# Designing an antibody Fv against the Actinomadura LexA repressor

Target, LexA repressor (possibly a single domain): MDWAKIIKGRALIRAEVTGASMLPALRPGDRLVVLSGGDVAAGDLVVARRPDDPETVIVKRATFRDGDGWWLESDNQDAPGRRDSWDFGAVPDGRVLGRAVARYRPLRRVGLLRRARR

Starting Fv, with each chain numbered sequentially: VH: EVQLVESGGGLVQPGGSLRLSCAASGFTLSSYVIHWVRQAPGKGLEWVASILLKIGRTYYADSVKGRFTISADTSKNTAYLQMNSLRAEDTAVYYCARDAEYFFTRGSHSFGYWGQGTLVTVSS VL: DIQMTQSPSSLSASVGDRVTITCRASQDDYNFLAWYQQKPGKAPKLLIYSASNLQSGVPSRFSGSRSGTDFTLTISSLQPEDFATYYCQQRSRRGTTWTFGQGTKVEIK

This is the structural model for those sequences.
Amino acid sequence: MDWAKIIKGRALIRAEVTGASMLPALRPGDRLVVLSGGDVAAGDLVVARRPDDPETVIVKRATFRDGDGWWLESDNQDAPGRRDSWDFGAVPDGRVLGRAVARYRPLRRVGLLRRARR
Amino acid sequence: EVQLVESGGGLVQPGGSLRLSCAASGFTLSSYVIHWVRQAPGKGLEWVASILLKIGRTYYADSVKGRFTISADTSKNTAYLQMNSLRAEDTAVYYCARDAEYFFTRGSHSFGYWGQGTLVTVSS
Amino acid sequence: DIQMTQSPSSLSASVGDRVTITCRASQDDYNFLAWYQQKPGKAPKLLIYSASNLQSGVPSRFSGSRSGTDFTLTISSLQPEDFATYYCQQRSRRGTTWTFGQGTKVEIK
Repeated sequence: MDWAKIIKGRALIRAEVTGASMLPALRPGDRLVVLSGGDVAAGDLVVARRPDDPETVIVKRATFRDGDGWWLESDNQDAPGRRDSWDFGAVPDGRVLGRAVARYRPLRRVGLLRRARR
Repeated sequence: EVQLVESGGGLVQPGGSLRLSCAASGFTLSSYVIHWVRQAPGKGLEWVASILLKIGRTYYADSVKGRFTISADTSKNTAYLQMNSLRAEDTAVYYCARDAEYFFTRGSHSFGYWGQGTLVTVSS
Repeated sequence: DIQMTQSPSSLSASVGDRVTITCRASQDDYNFLAWYQQKPGKAPKLLIYSASNLQSGVPSRFSGSRSGTDFTLTISSLQPEDFATYYCQQRSRRGTTWTFGQGTKVEIK
């Protein structure tokens, strides 16, 4: 009986920030490199599908694990129309698209995106 | 007019139980995060428990986990704190307080409305 | 979790004085610290939310500010009704817990 070894690597995704809920870390119009398939840690910037509206993609900060998912929060809690885990609960791991690890636009703000200190 | 009215406090022996009530009026309880905060005589404020009815979550301070249960009856617009295995250090005035409305960002994580409190005394 | 160190524990002041109360958080966190006033036998009253935003109905002599992990409540000109105990409060970012400072009692000099 033959069998094959399947090797998978991480996928890279691009995302654009809309809205002010992640100020000052992320600004509207920032373009991000998103690394899928990796482990999420507390303090990571996470791109996910909203559990109450899966057509909507969000970028939020992972704060702590809650059940089989992550409690995701806006960095700017005063942003108008903020929607995060206070509004829709923890985001299941299956809804996480990946970690935002770098900004590549605008050029003056290019750089790695740091994990927030715990 | 927004009001929170606590009741059910009293004198209880160590190891005993009490159930506190927080009757809400002027707003729909399930639209807000509700907290219990206590204050021992002559001491500061201590957060005890929270209920997030919309997402079905409850949270507790480490000092009360396993002994206290926060709940609500939305048909009576009332929150509850069931306190079991009471200890002398649980002696306090217990307040209920209201946080921000869901999907409203102003004043989140801060307690804008408070009840008058109800005294719980745990003494042999 | 976040530890909140509030100072001073008490102070004496006269009507008209400028009063400053400080809370220091053990961690750099979001800007959602709150300030409360409590008079004897009464429930706390929210003054400031999100470090610097004045709650509706609170007099403008109250203000809040932040510098790093240091948060300040200022009363620009103390009034007779401002003699009370003041508490800061923050939510832990690493969980769903709320922490109060130990309080600052503002007394008549």

All structures and outcomes here come from computer predictions, and real binding may differ.

## Trial 1: heavy p.Tyr102His/p.Ser108Asn, light p.Arg91Gly/p.Gly95Lys

What do four substitutions across CDR-H3 and CDR-L3 do?

Result: A large predicted loss, with no reliable pose, so the starting design remains the reference. In it, light Arg91 pairs with target Glu73 and rests on target Trp86, while heavy Ser108 hydrogen-bonds to target Arg82. The other two positions only graze the target. Glycine cannot make Arg91's salt bridge, which is one possible cause.

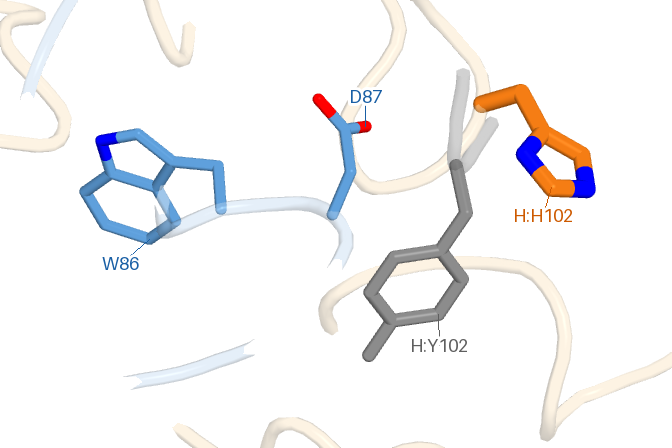
Heavy p.Tyr102His overlaid on the reference pose by target Trp86 and Asp87, with the old side chain gray, the new orange and target residues blue. These views use one predicted model apiece and draw its polar contacts as dashes; some don't hold up in repeat predictions, and the text doesn't count them.

## Trial 2: heavy p.Leu52Val, light p.Asn53Ile

What about branched aliphatic residues in CDR-H2 and CDR-L2?

Result: The variant ranks about level, and the reference stays. Heavy Val52 loses leucine's contact with target Trp86, and light Ile53 loses a faint one with target Asp78. The pose shifts, and heavy Phe103 leaves target Arg83. These contacts do not explain the unchanged ranking.

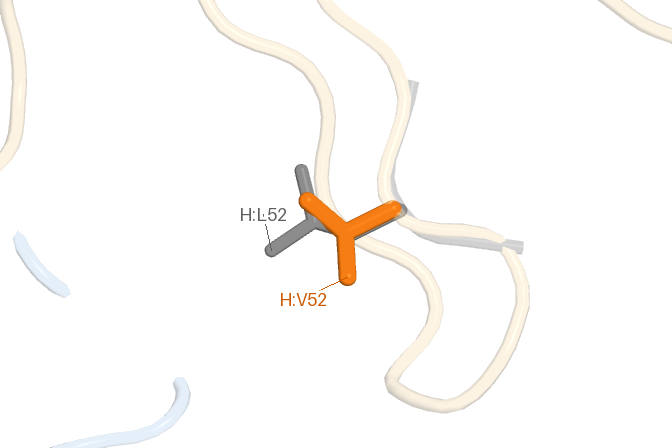
Heavy p.Leu52Val, with the old binder overlaid on the new pose and no target residue near enough to show.

## Trial 3: heavy p.Leu52Arg, light p.Tyr30Asp/p.Ser50Thr/p.Arg93Val

How does rearranging charge affect the complex?

Result: This is predicted to destabilize it severely, leaving the pose uncertain. In the reference, target Asp75 takes a hydrogen bond from light Tyr30 (CDR-L1) and a salt bridge from light Arg93. Removing both and adding an aspartate may cause repulsion. The substitutions at heavy Leu52, against target Trp86, and light Ser50, bonded to target Asp78, could also contribute.

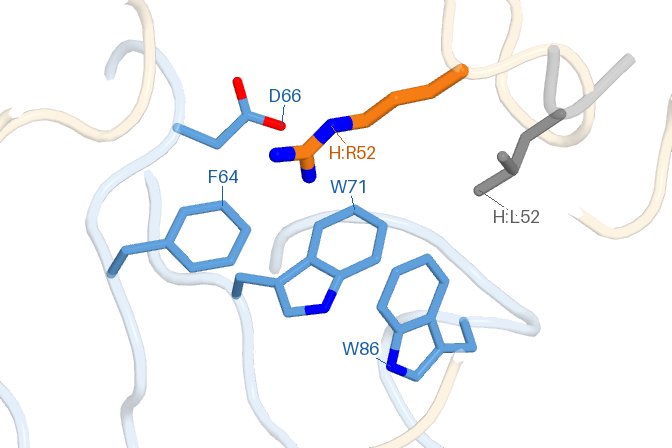
Heavy p.Leu52Arg with target Phe64, Asp66, Trp71 and Trp86.

## Trial 4: heavy p.Ile55Pro/p.Ser108Leu, light p.Tyr30His/p.Phe32Val

What follows from reshaping three loops together?

Result: The variant ranks far lower and has no dependable pose. Heavy Ile55 in CDR-H2 normally lies against target Trp71, Phe88 and Gly89, and proline might distort that loop. Heavy Leu108 cannot keep serine's hydrogen bond, and the light substitutions shrink the side chains meeting target Asp75 and Gln77.

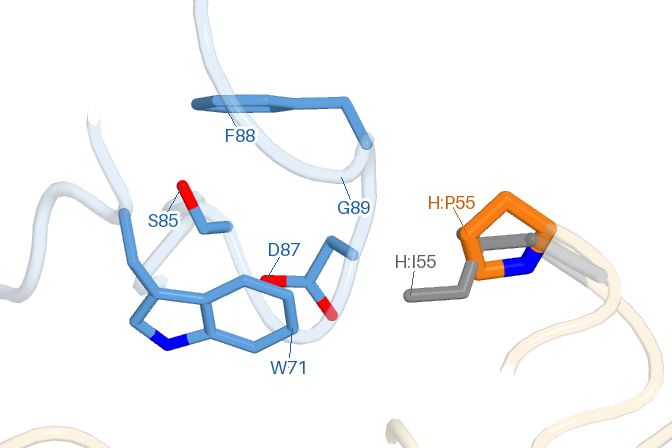
Heavy p.Ile55Pro overlaid on the reference pose near target Trp71, Phe88 and Gly89.

## Trial 5: heavy p.Ile55Arg/p.Thr105His, light p.Arg91Ser/p.Arg94Val

What if the heavy chain gains an arginine and the light chain loses two?

Result: Binding is predicted to be much worse, and no pose is convincing. Heavy position 55 now carries charge where it faced aromatic rings, and light Ser91 cannot form the salt bridge to target Glu73. Also replaced are heavy Thr105, bonded to the backbone of target Ala79, and light Arg94, which touched target Arg118.

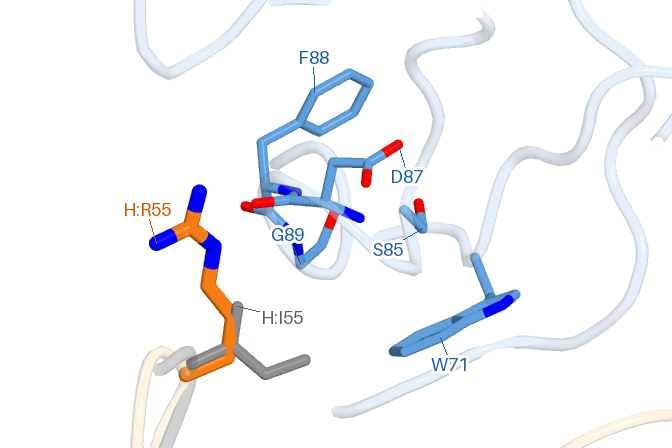
Heavy p.Ile55Arg overlaid on the reference pose beside target Trp71, Phe88 and Gly89.

## Trial 6: light p.Tyr30His/p.Ser50Arg

How do two polar replacements in the light chain fare?

Result: They bring a large predicted loss and an unresolved pose. Light Tyr30 and Ser50 hydrogen-bond to target Asp75 and Asp78, respectively. Arginine complements an acid in charge but may be too bulky here, and histidine may fall short of tyrosine's reach.

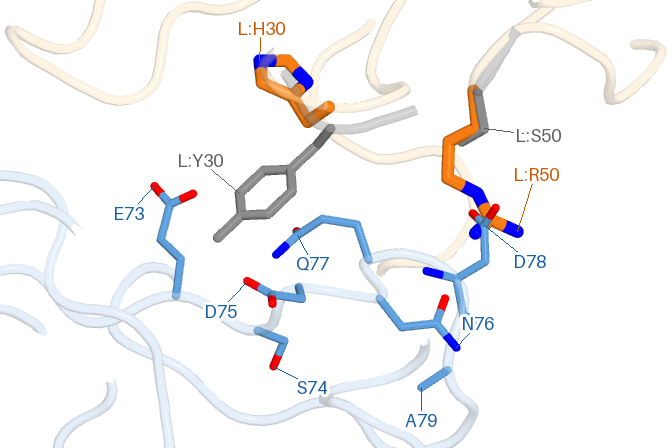
Light p.Tyr30His/p.Ser50Arg overlaid on the reference pose along target Glu73 to Ala79.

## Trial 7: heavy p.Leu52Ile/p.Ile55Thr/p.Tyr102Pro, light p.Arg91Val

What do three beta-branched residues and a proline do?

Result: The design ranks far lower, without a trustworthy pose. Heavy Thr55 brings a hydroxyl to the aromatic patch, heavy Ile52 reshapes a contact with target Trp86, and heavy Pro102 constrains CDR-H3. Light Arg91 is replaced again, which suggests its salt bridge matters, though it is never changed alone.

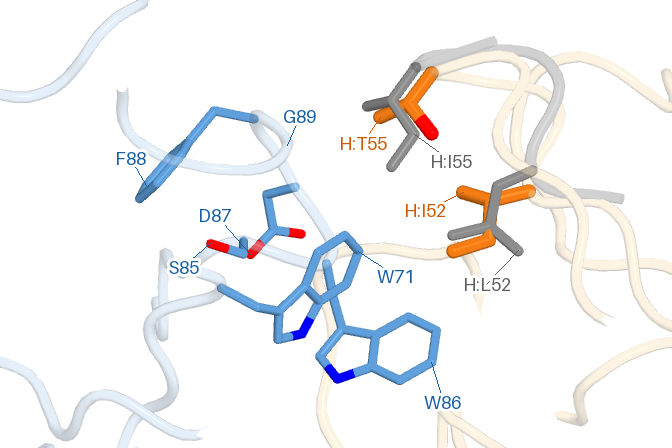
Heavy p.Leu52Ile/p.Ile55Thr overlaid on the reference pose near target Trp71, Trp86 and Phe88.

## Trial 8: heavy p.Arg57Ser/p.Phe103Pro/p.His109Leu/p.Gly112Ala

What happens with four substitutions confined to the heavy chain?

Result: They are predicted to destabilize the complex greatly, and the pose is indeterminate. Heavy Arg57 supplied a salt bridge to target Asp66, and heavy His109 a hydrogen bond to target Gln77. Their replacements can make neither. Heavy Pro103 also lacks a backbone NH, possibly costing the bond to target Asp87. Heavy Gly112 had no stable contact.

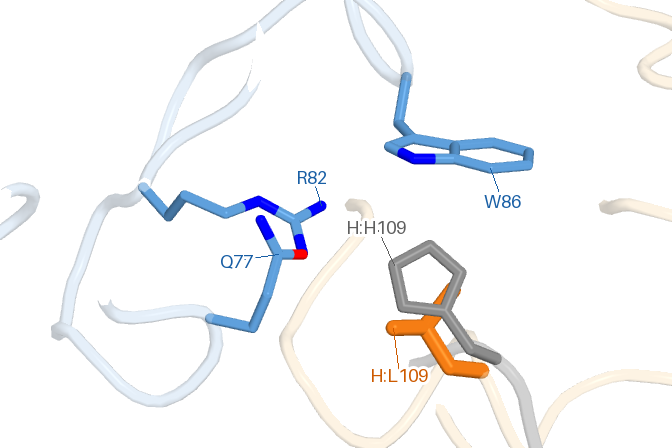
Heavy p.His109Leu overlaid on the reference pose with target Gln77, Arg82 and Trp86.

## Trial 9: heavy p.Ile55Val/p.Phe103Met/p.Phe104Tyr, light p.Thr96Ser

How do four fairly conservative substitutions compare?

Result: A predicted gain, and this becomes the reference. Heavy Val55 keeps all three of isoleucine's partners, while light Ser96 keeps target Trp86 but releases Phe64. Neither heavy Met103 nor Tyr104 holds a lasting contact, and heavy Ser108 loses its hydrogen bond. However, heavy Lys54 and Arg106 form new salt bridges to target Asp87, so the benefit may be indirect.

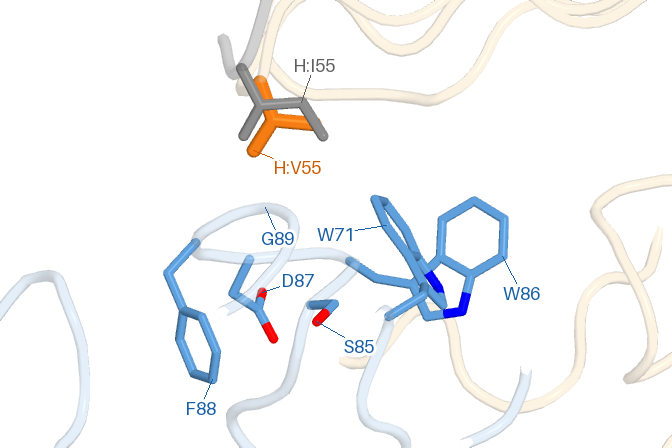
Heavy p.Ile55Val with target Trp71 and Ser85 to Gly89.

## Trial 10: light p.Asn31Lys/p.Gly95Asp

What does a lysine in CDR-L1 do alongside an aspartate in CDR-L3?

Result: The pair ranks far lower, with no credible pose, and is dropped. Light Asn31 only brushed target Asp75 and Asn76, and light Gly95 only brushed target Phe64. A carboxylate may sit poorly beside that ring, but the lysine could also be responsible.

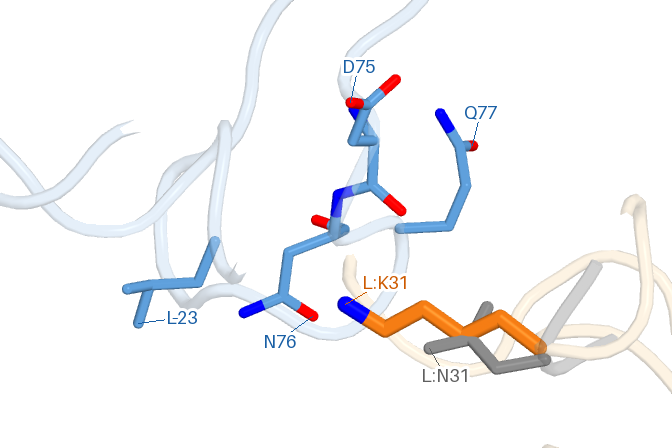
Light p.Asn31Lys overlaid on the reference pose near target Asp75, Asn76 and Gln77.

## Trial 11: light p.Asn31Asp/p.Gly95Pro

And aspartate and proline at the same two positions?

Result: These are predicted to stabilize the complex and are carried forward. Light Pro95 sits against target Phe64, while light Asp31 makes no persistent contact. Heavy Arg57 also reaches target Phe64, and light Arg93 gains hydrogen bonds to the backbone of target Ser74 and Asp75. Both salt bridges to target Asp87 disappear, as does a contact between heavy Leu52 and target Trp71. Proline plausibly helps by covering the ring and stiffening CDR-L3, though its effect is not isolated.

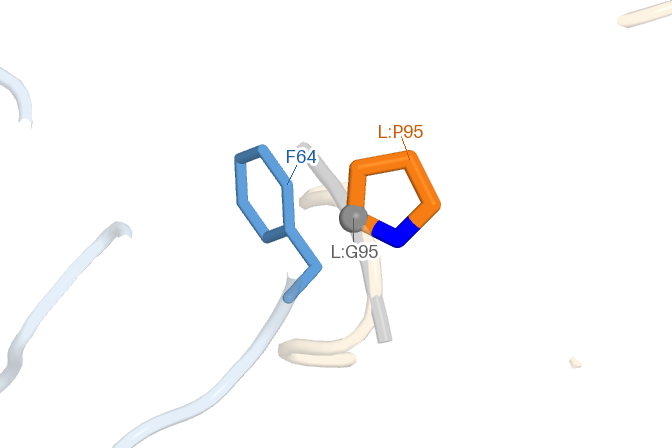
Light p.Gly95Pro with target Phe64.

## Trial 12: heavy p.Tyr59Trp, light p.Phe32Leu

What comes of enlarging one aromatic residue and removing another?

Result: The variant is predicted to bind better and takes over as the reference. In CDR-H2, heavy Tyr59 touched target Trp86, whereas Trp59 spans both Trp71 and Trp86. Light Leu32 gives up phenylalanine's contact with target Gln77. The broader indole ring is the likelier source of the gain, but the two arrive together.

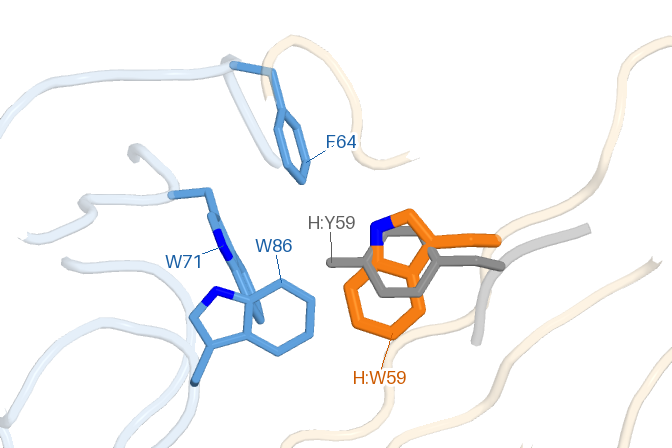
Heavy p.Tyr59Trp with target Phe64, Trp71 and Trp86.

## Trial 13: heavy p.Val55Leu, light p.Arg93Thr

What about a longer side chain in CDR-H2 and a shorter one in CDR-L3?

Result: A predicted loss, so the reference stands. Heavy Leu55 retains target Phe88 and Gly89 but misses Trp71. Light Thr93 touches target Thr63 in place of arginine's hydrogen bonds to the target backbone. A new contact between light Arg94 and target Ala42 apparently does not compensate.

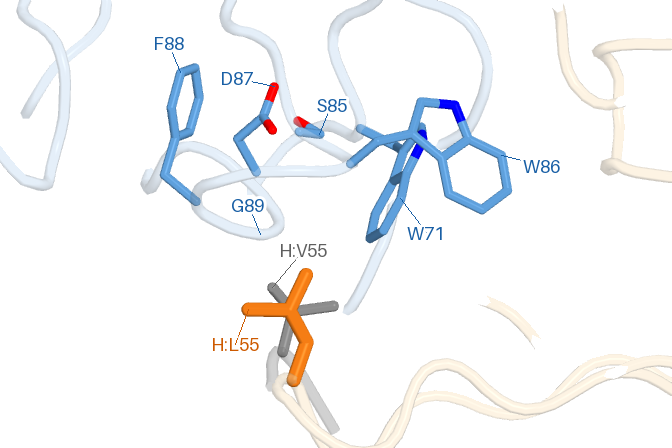
Heavy p.Val55Leu with target Trp71, Phe88 and Gly89.

## Trial 14: heavy p.Lys54Leu, light p.Arg93Lys

What if one lysine goes and another replaces an arginine?

Result: This ranks lower and is not kept. Heavy Leu54 lies closer against target Asp87 than lysine did, and light Arg94 again meets target Ala42. Light Lys93 keeps the charge but loses the backbone bonds, merely skimming target Thr63, Phe64 and Glu73. With trial 13, this suggests that arginine's multi-donor guanidinium group matters beyond its charge.

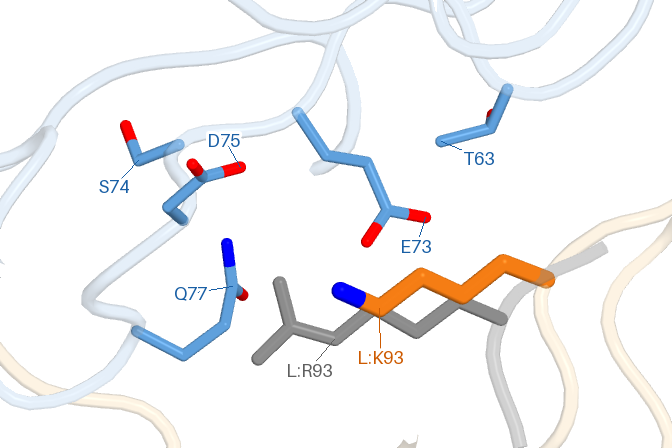
Light p.Arg93Lys with target Thr63, Glu73, Ser74, Asp75 and Gln77.

## Trial 15: heavy p.Val55Ile/p.Arg57Ser/p.His109Leu, light p.Trp98Ile

How does restoring isoleucine fare alongside three smaller side chains?

Result: Binding is predicted to be far worse. Heavy Ile55 keeps valine's contacts, but heavy Ser57 loses target Phe64 and the Asp66 salt bridge. Heavy Leu109 lets go of target Gln77 and Trp86, and light Ile98 also leaves Trp86. As the pose shifts, heavy Val33 and Trp59 lose that tryptophan too, and light Ser50 loses target Asp78. Dismantling the cluster around target Trp86 probably accounts for much of the drop.

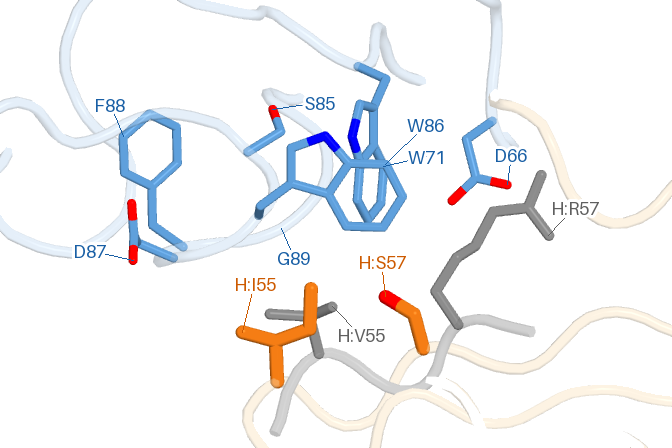
Heavy p.Val55Ile/p.Arg57Ser with target Asp66, Trp71, Trp86 and Phe88.

## What this target wants from a binder

The best design comes from trial 12 and ranks far above the start, with a confidently predicted interface. It carries heavy p.Ile55Val/p.Tyr59Trp/p.Phe103Met/p.Phe104Tyr and light p.Asn31Asp/p.Phe32Leu/p.Gly95Pro/p.Thr96Ser.

Final sequence: VH: EVQLVESGGGLVQPGGSLRLSCAASGFTLSSYVIHWVRQAPGKGLEWVASILLKVGRTWYADSVKGRFTISADTSKNTAYLQMNSLRAEDTAVYYCARDAEYMYTRGSHSFGYWGQGTLVTVSS VL: DIQMTQSPSSLSASVGDRVTITCRASQDDYDLLAWYQQKPGKAPKLLIYSASNLQSGVPSRFSGSRSGTDFTLTISSLQPEDFATYYCQQRSRRPSTWTFGQGTKVEIK

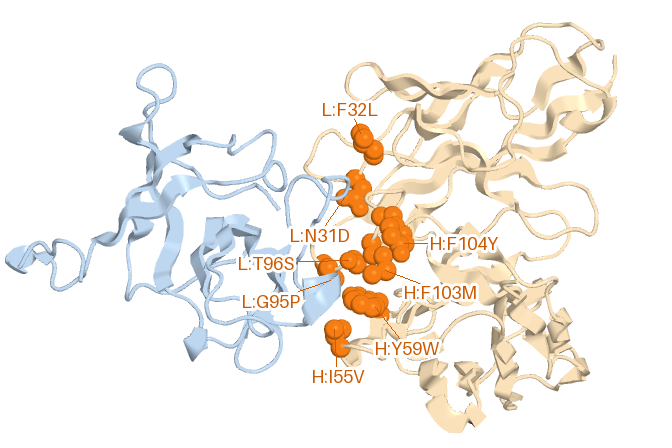
The final complex, target pale blue and binder pale orange, with side chains that differ from the start as orange spheres.

The predictions favor enclosing target Trp86, here with heavy Val33, Leu52, Trp59 and His109 and light Ser96 and Trp98. They favor a large aromatic at heavy 59, a beta-branched hydrophobe at heavy 55 against target Trp71 and Phe88, and proline at light 95 against target Phe64.

Around this core, they favor arginines at heavy 57 for target Asp66, light 91 for target Glu73, and light 93 for the backbone of target Ser74 and Asp75. Heavy His109 and the small light Ser50 supply hydrogen bonds to target Gln77 and Asp78.

The predictions argue against replacing those arginines or light Tyr30, putting charge at heavy 55 or light 95, and stripping the rings around target Trp86. Every trial combines substitutions, so each preference for a single position remains an inference.